Target, a GYD domain-containing protein from an unclassified Zixibacteria organism: MPKFVVMAKGTMEIKKNIKELKQKFIDLSNLFKAKEARVINAYAVMGYYDYLFITEASNLETAFELSAMIGAMGSFECETWPIMPLEELYDLI

Starting antibody Fv, numbered sequentially along each chain: VH: EVQLVESGGGLVQPGGSLRLSCAASGYDISTDFTHWVRQAPGKGLEWVARVLAAASYSSYNQKFKGRFTLSVDNSKNTAYLQMNSLRAEDTAVYYCARSPLDWWGQGTLVTVSS VL: DIQMTQSPSSLSASVGDRVTITCRSSQSLSEFNFLYPLHWYQQKPGKAPKLLIYTADLLESGVPSRFSGSGSGTDFTLTISSLQPEDFATYFCSQDYSVPLTFGQGTKVEIK

All structures and effects described here came from computational prediction, and no binding was measured.

## Light-chain L35I

With light-chain L35I, the binder was expected to bind about as tightly as the starting design, which served as the reference. In CDR-L1, the leucine lay against the target's K22 and I26. Isoleucine kept these contacts and also reached F25, while light-chain F32 gained contact with the target's S29. The two aliphatic side chains seemed equally suited to this largely nonpolar stretch of helix, and the mutation was not kept.

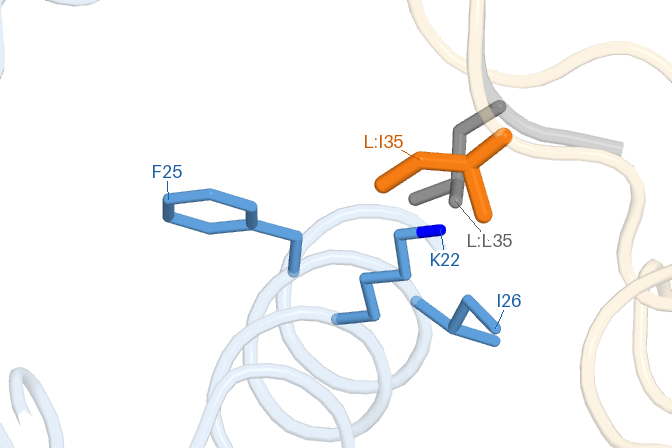
Light-chain L35I beside the target's K22, F25 and I26, with the old side chain in gray, the new one in orange and target residues in blue. Throughout, dashed lines are the polar contacts of just the one model drawn; some don't hold up in repeat predictions, and the text doesn't count them.

## Heavy-chain T31S

In the prediction, heavy-chain T31S appeared to be neutral. The CDR-H1 threonine made a backbone hydrogen bond to the target's K24, whereas serine only grazed K24 and M73. Neither that bond nor the threonine's methyl group seemed to matter much, and the reference was unchanged.

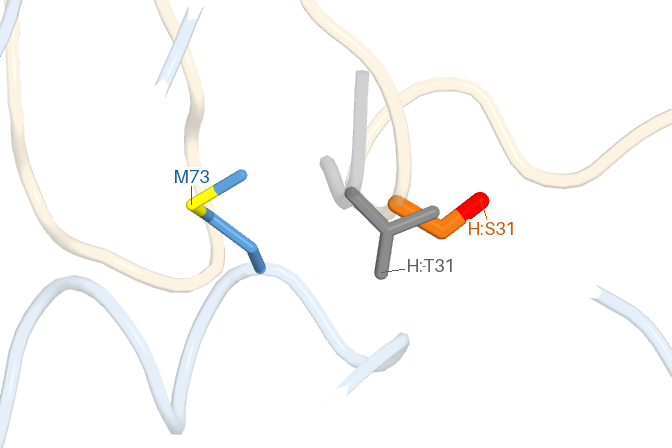
Heavy-chain T31S near the target's M73.

## Heavy-chain D102L and light-chain P37W

Heavy-chain D102L with light-chain P37W made predicted binding much weaker. D102 in CDR-H3 had formed a salt bridge with the target's K19, and P37 in CDR-L1 had rested on the target's I26. The variant could not be placed reliably on the target, so its contacts were unknown. Leucine cannot pair with a lysine's charge, and tryptophan may have been too bulky for the proline's space, but either could have been responsible. Both were discarded.

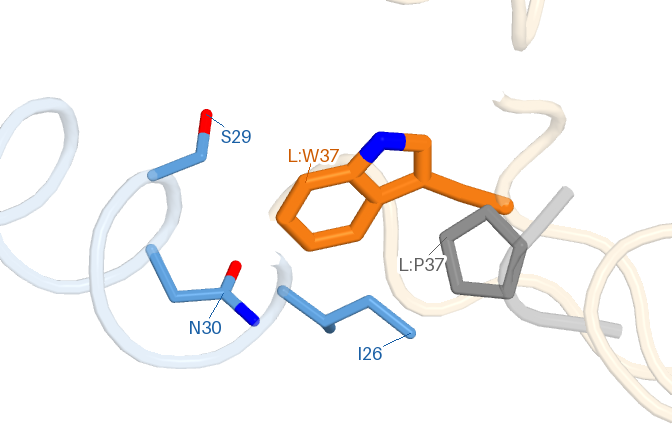
Light-chain P37W with the target's I26, S29 and N30.

## Heavy-chain F33H and light-chain E60Q

Modelling heavy-chain F33H with light-chain E60Q suggested far poorer binding. The CDR-H1 phenylalanine had lain against the target's D27, and the CDR-L2 glutamate had formed a salt bridge with K19. No dependable binding orientation emerged. The variant made a ring more polar and neutralized a charge, and this comparison could not separate the two effects. Neither mutation was kept.

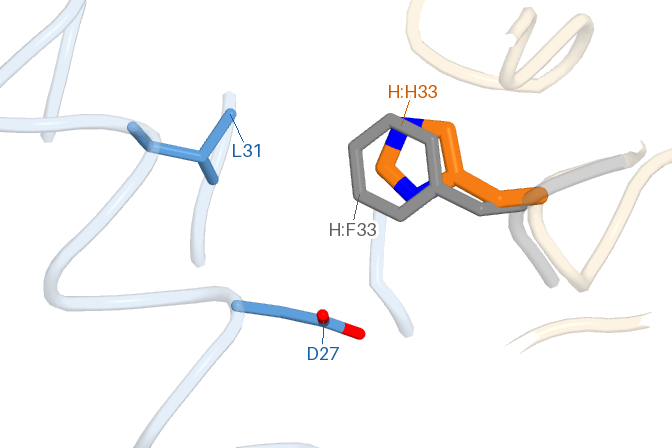
Heavy-chain F33H near the target's D27 and L31, with the variant laid onto the reference's pose.

## Light-chain Y97L

For light-chain Y97L, computed affinity declined from the reference. The CDR-L3 tyrosine had lain against the target's K33 and also hydrogen-bonded to it through the backbone. Leucine preserved the hydrogen bond but lost the packing. A flat aromatic ring can cover the long hydrocarbon stem of a lysine, which probably explained the tyrosine's advantage. Y97 stayed.

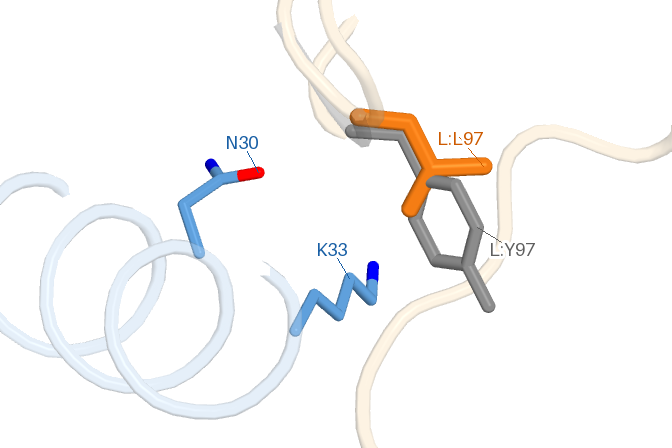
Light-chain Y97L beside the target's N30 and K33.

## Light-chain L35I/P37E

Predicted affinity for the light-chain L35I/P37E variant went down. I35 again added F25 to its contacts with the target's K22 and I26, and E37 touched I26 as the proline had. Light-chain F32 and F34 gained contacts with the target's S29 and F25, respectively, but light-chain D96 lost its backbone hydrogen bond to N30.

Since L35I alone had been neutral, P37E was the likely cause. It put a charge against a hydrophobic residue and removed a proline that may have held the loop in shape. The pair was dropped.

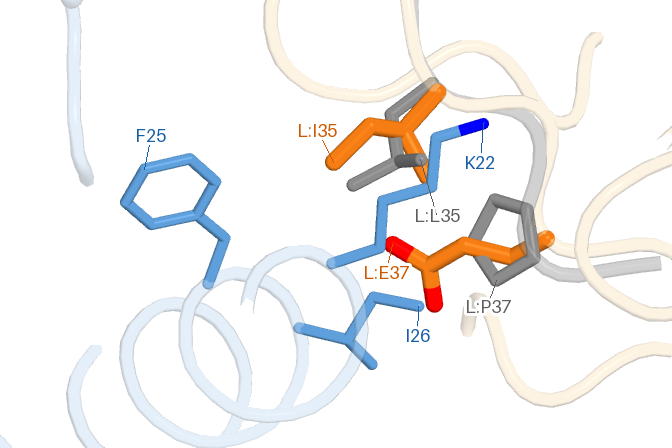
Light-chain L35I/P37E with the target's K22, F25 and I26.

## Light-chain D96Y

With light-chain D96Y, the binder was expected to bind about as tightly as the reference. The CDR-L3 aspartate had hydrogen-bonded to the target's Q23 and, through its backbone, to N30. Tyrosine kept the backbone bond, lay against I26 and N30, and hydrogen-bonded to D27 instead of Q23.

Heavy-chain S99 likewise switched from Q23 to D27, and light-chain Y54 lost its hydrogen bonds to Q23. The gains and losses apparently balanced, and D96 was retained.

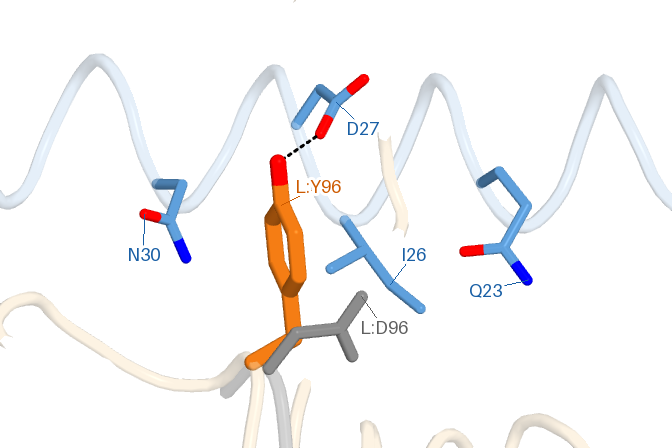
Light-chain D96Y among the target's Q23, I26, D27 and N30.

## Heavy-chain P100L and light-chain Y54R

Heavy-chain P100L with light-chain Y54R appeared to compromise predicted binding severely. In CDR-H3, leucine kept the proline's contact with the target's Q23 and added E20. The framework tyrosine had covered K19 and Q23 and hydrogen-bonded to the latter, whereas arginine only brushed these residues and E20.

Heavy-chain D102 also lost its salt bridge to K19, S99 lost its bond to Q23, and F33 shifted from the target's D27 to L31. A positive charge near K19 may have been unfavorable, although the proline's removal could also have disturbed the site. Neither mutation was carried forward.

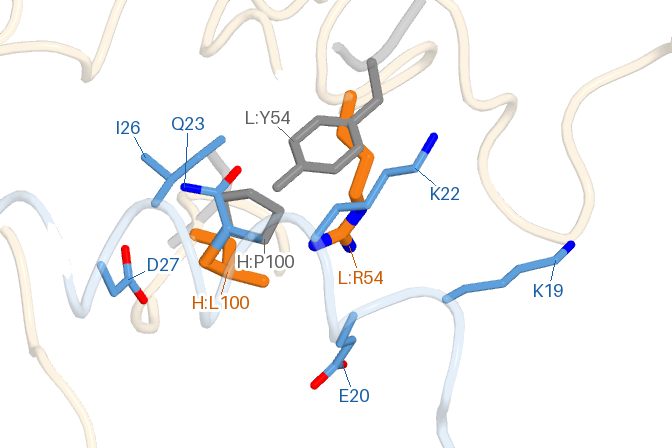
Light-chain Y54R and heavy-chain P100L with the target's K19, E20, K22, Q23, I26 and D27.

## Light-chain E60Y/Y97Q

Light-chain E60Y/Y97Q made binding much weaker in the model. Y60 found no lasting contact to replace the glutamate's salt bridge with the target's K19, and heavy-chain D102 lost its bridge to that lysine too. Q97 kept the backbone bond to K33 without the tyrosine's packing.

Light-chain D57 gained a salt bridge to the target's K22, but this evidently did not compensate. Weakened contacts at both K19 and K33 plausibly contributed, and the reference stood.

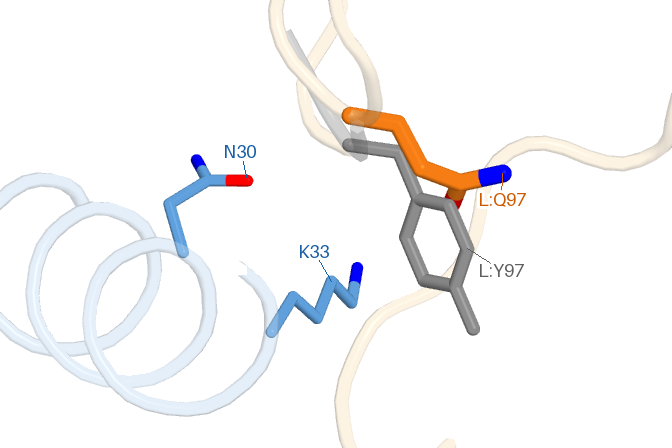
Light-chain Y97Q beside the target's N30 and K33.

## Heavy-chain F33H

Modelling heavy-chain F33H alone suggested far poorer binding. The antibody adopted a different pose, with histidine against the target's A34, whereas phenylalanine had lain against D27. The larger, less polar ring therefore seemed important for holding the original orientation, and it was retained. This mutation could have accounted for the earlier decline when paired with light-chain E60Q, leaving the effect of E60Q itself unknown.

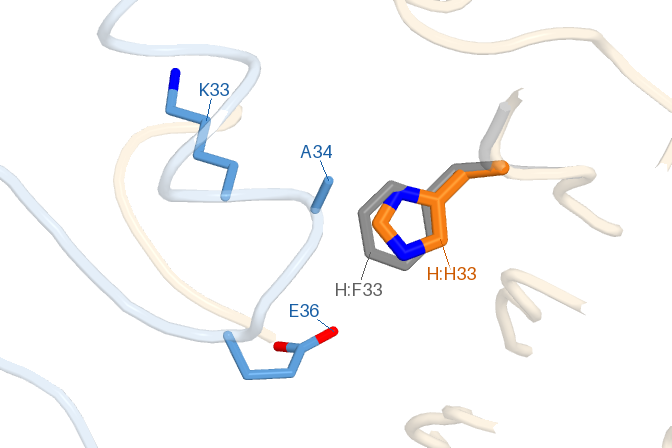
Heavy-chain F33H near the target's K33, A34 and E36, with the old binder laid onto the new pose.

## Light-chain V99L

For light-chain V99L, computed affinity improved over the reference. Both valine and leucine at this CDR-L3 position only skimmed the target's N30, so direct contact did not explain the gain.

The differences lay in the heavy chain. R50 gained a salt bridge to the target's D27, L52 met M73, and A55 moved from M69 to A72, while Y57 lost contact with A34 and S99 lost its bond to Q23. The longer side chain may have adjusted how the two chains sat together on the target. This variant became the reference.

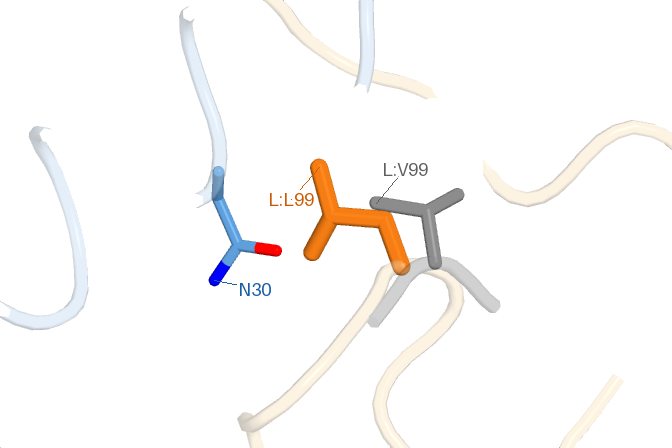
Light-chain V99L near the target's N30.

## Light-chain L35Y/Y97A

Predicted affinity for the light-chain L35Y/Y97A variant went down sharply. Y35 kept the leucine's contacts with the target's K22 and I26, reached F25, and hydrogen-bonded to the backbone of K22. A97 retained the backbone bond to K33 but no longer covered the lysine, and light-chain E31 lost its packing against S29.

The decline fitted the earlier cost of removing the ring at position 97, although L35Y could have contributed despite its extra contacts. Both mutations were set aside.

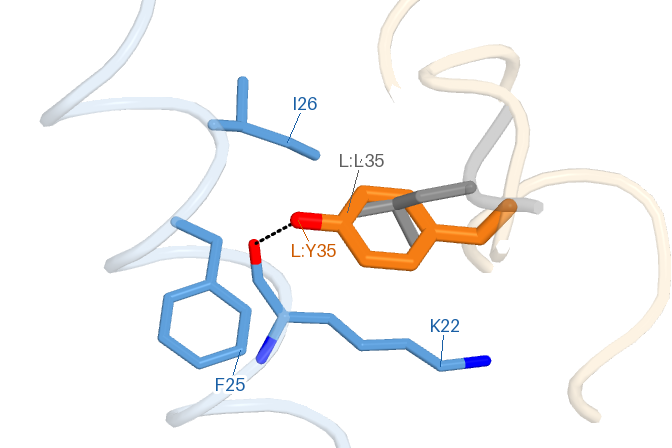
Light-chain L35Y against the target's K22, F25 and I26.

## Heavy-chain D32Q and light-chain Y97E

With heavy-chain D32Q and light-chain Y97E, the binder was expected to bind far less tightly. In the reference, D32 of CDR-H1 sat near the target's like-charged E20, and Y97 lay against K33. In principle, glutamine could have relieved repulsion and glutamate could have paired with the lysine. However, the variant's placement was too uncertain to show either effect. Loss of the tyrosine was again a plausible cause, though not an isolated one, and neither mutation was kept.

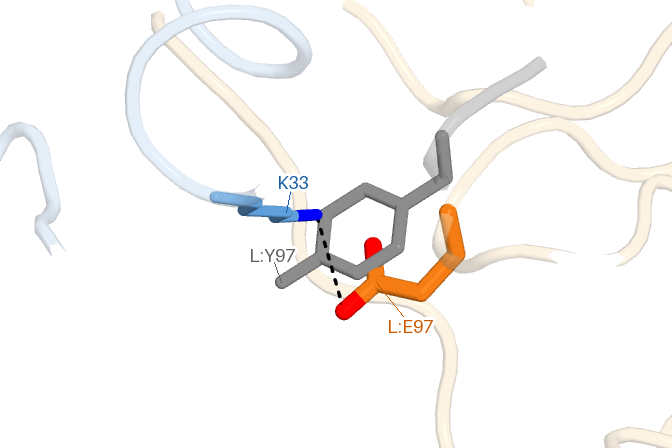
Light-chain Y97E beside the target's K33.

## Heavy-chain S56D and light-chain Y36D

Heavy-chain S56D with light-chain Y36D appeared to be neutral in the prediction. These positions, in CDR-H2 and CDR-L1, made no persistent contact with the target before or after mutation. Negative charge without a nearby partner seemed to offer little, and the reference stayed as it was.

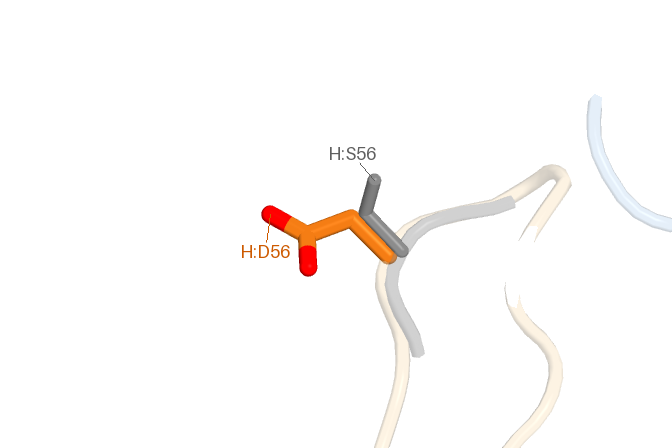
Heavy-chain S56D, with no target residue close enough to be drawn.

## Light-chain L58D/E60D

Light-chain L58D/E60D made predicted binding stronger. In CDR-L2, L58 had only grazed the target's K22, whereas D58 formed a salt bridge with it. D60 preserved the glutamate's bridge to K19 with a shorter side chain, so the loop now paired with both lysines.

In the heavy chain, R50 exchanged its bridge to the target's D27 for a hydrogen bond to N30, L52 took over A72 from A55, and T31 regained its backbone bond to K24. The new bridge to K22 was an attractive explanation, but neither mutation was tested alone. Both joined V99L in the new reference.

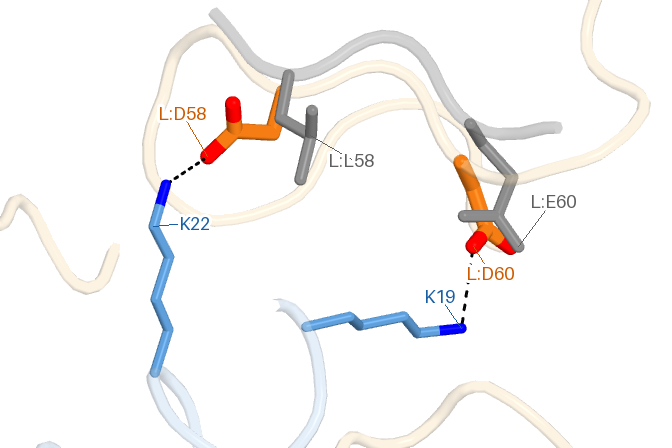
Light-chain L58D/E60D with the target's K19 and K22.

## Heavy-chain Y57Q

Modelling heavy-chain Y57Q suggested poorer binding. The CDR-H2 tyrosine had rested on the target's M69, while glutamine made only glancing contact with M69 and K35. Heavy-chain T31 also lost its bond to the target's K24, and light-chain D96 lost contact with I26. Methionine generally pairs well with aromatic rings, and a flexible polar side chain was probably a poor substitute. Y57 stayed.

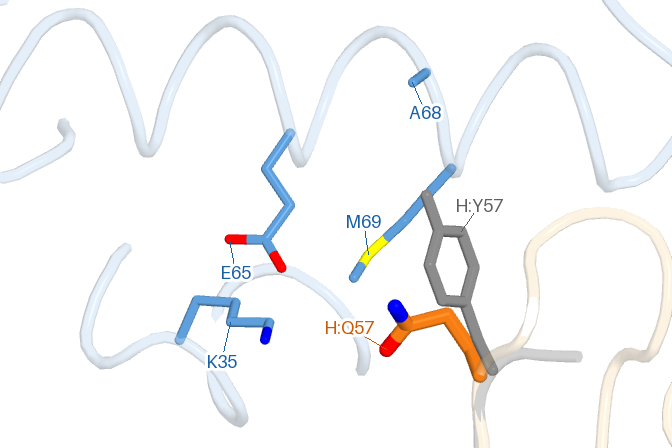
Heavy-chain Y57Q near the target's K35, E65, A68 and M69.

## Heavy-chain R50Q/Y57V

For heavy-chain R50Q/Y57V, computed affinity declined from the reference. In CDR-H2, Q50 lost the arginine's hydrogen bond to the target's N30 and made no regular contact of its own. V57 still touched M69 and added L31. Heavy-chain A55 also reached M69, but L52 lost A72 and M73.

Contact with M69 was thus not sufficient. The shorter reach at position 50, the missing ring at 57, or both may have been responsible, and the pair was not kept.

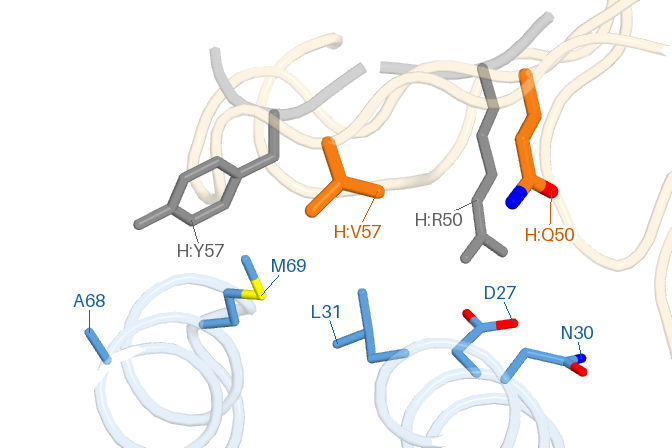
Heavy-chain R50Q/Y57V with the target's D27, N30, L31, A68 and M69.

## What the predictions favored

The best design carried light-chain L58D/E60D/V99L and an unchanged heavy chain. It was predicted to bind much more tightly than the starting design, with a confidently modelled interface.

Final sequence: VH: EVQLVESGGGLVQPGGSLRLSCAASGYDISTDFTHWVRQAPGKGLEWVARVLAAASYSSYNQKFKGRFTLSVDNSKNTAYLQMNSLRAEDTAVYYCARSPLDWWGQGTLVTVSS VL: DIQMTQSPSSLSASVGDRVTITCRSSQSLSEFNFLYPLHWYQQKPGKAPKLLIYTADDLDSGVPSRFSGSGSGTDFTLTISSLQPEDFATYFCSQDYSLPLTFGQGTKVEIK

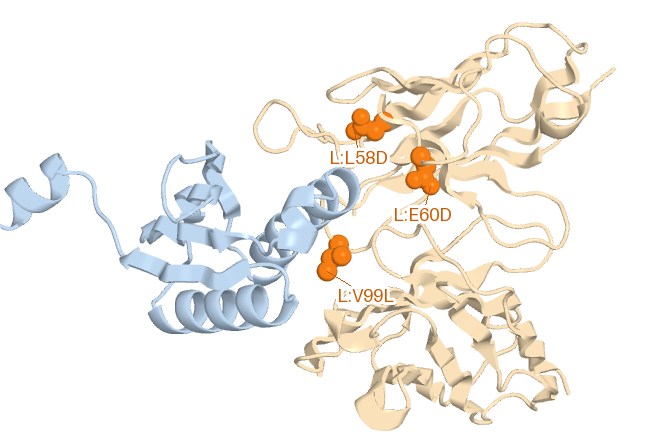
The final complex, with the target in pale blue, the binder in pale orange and the side chains that differ from the start as orange spheres.

The predictions favored acidic side chains placed directly against the target's lysines. Light-chain D60 and heavy-chain D102 paired with K19, light-chain D58 with K22, heavy-chain D32 with K24, and light-chain E31 with K33. Acids added away from the interface brought no gain.

Aromatic rings had the clearest support from single mutations: heavy-chain F33 against the target's D27, heavy-chain Y57 on M69, and light-chain Y97 along K33. Nonpolar side chains completed the fit, with light-chain F32 on the target's F25, V39 and A42, light-chain L35 and P37 around I26, and heavy-chain L52 on A72 and M73. Leucine was preferred to valine at light-chain 99, apparently through an indirect effect, while light-chain L35I, light-chain D96Y and heavy-chain T31S were each tolerated.

The models argued against replacing those three rings, and against a charged or bulky residue at light-chain 37. They also disfavored disturbing the acids and light-chain Y54 around the target's K19, although that evidence, like the evidence at position 37, came only from combined mutations.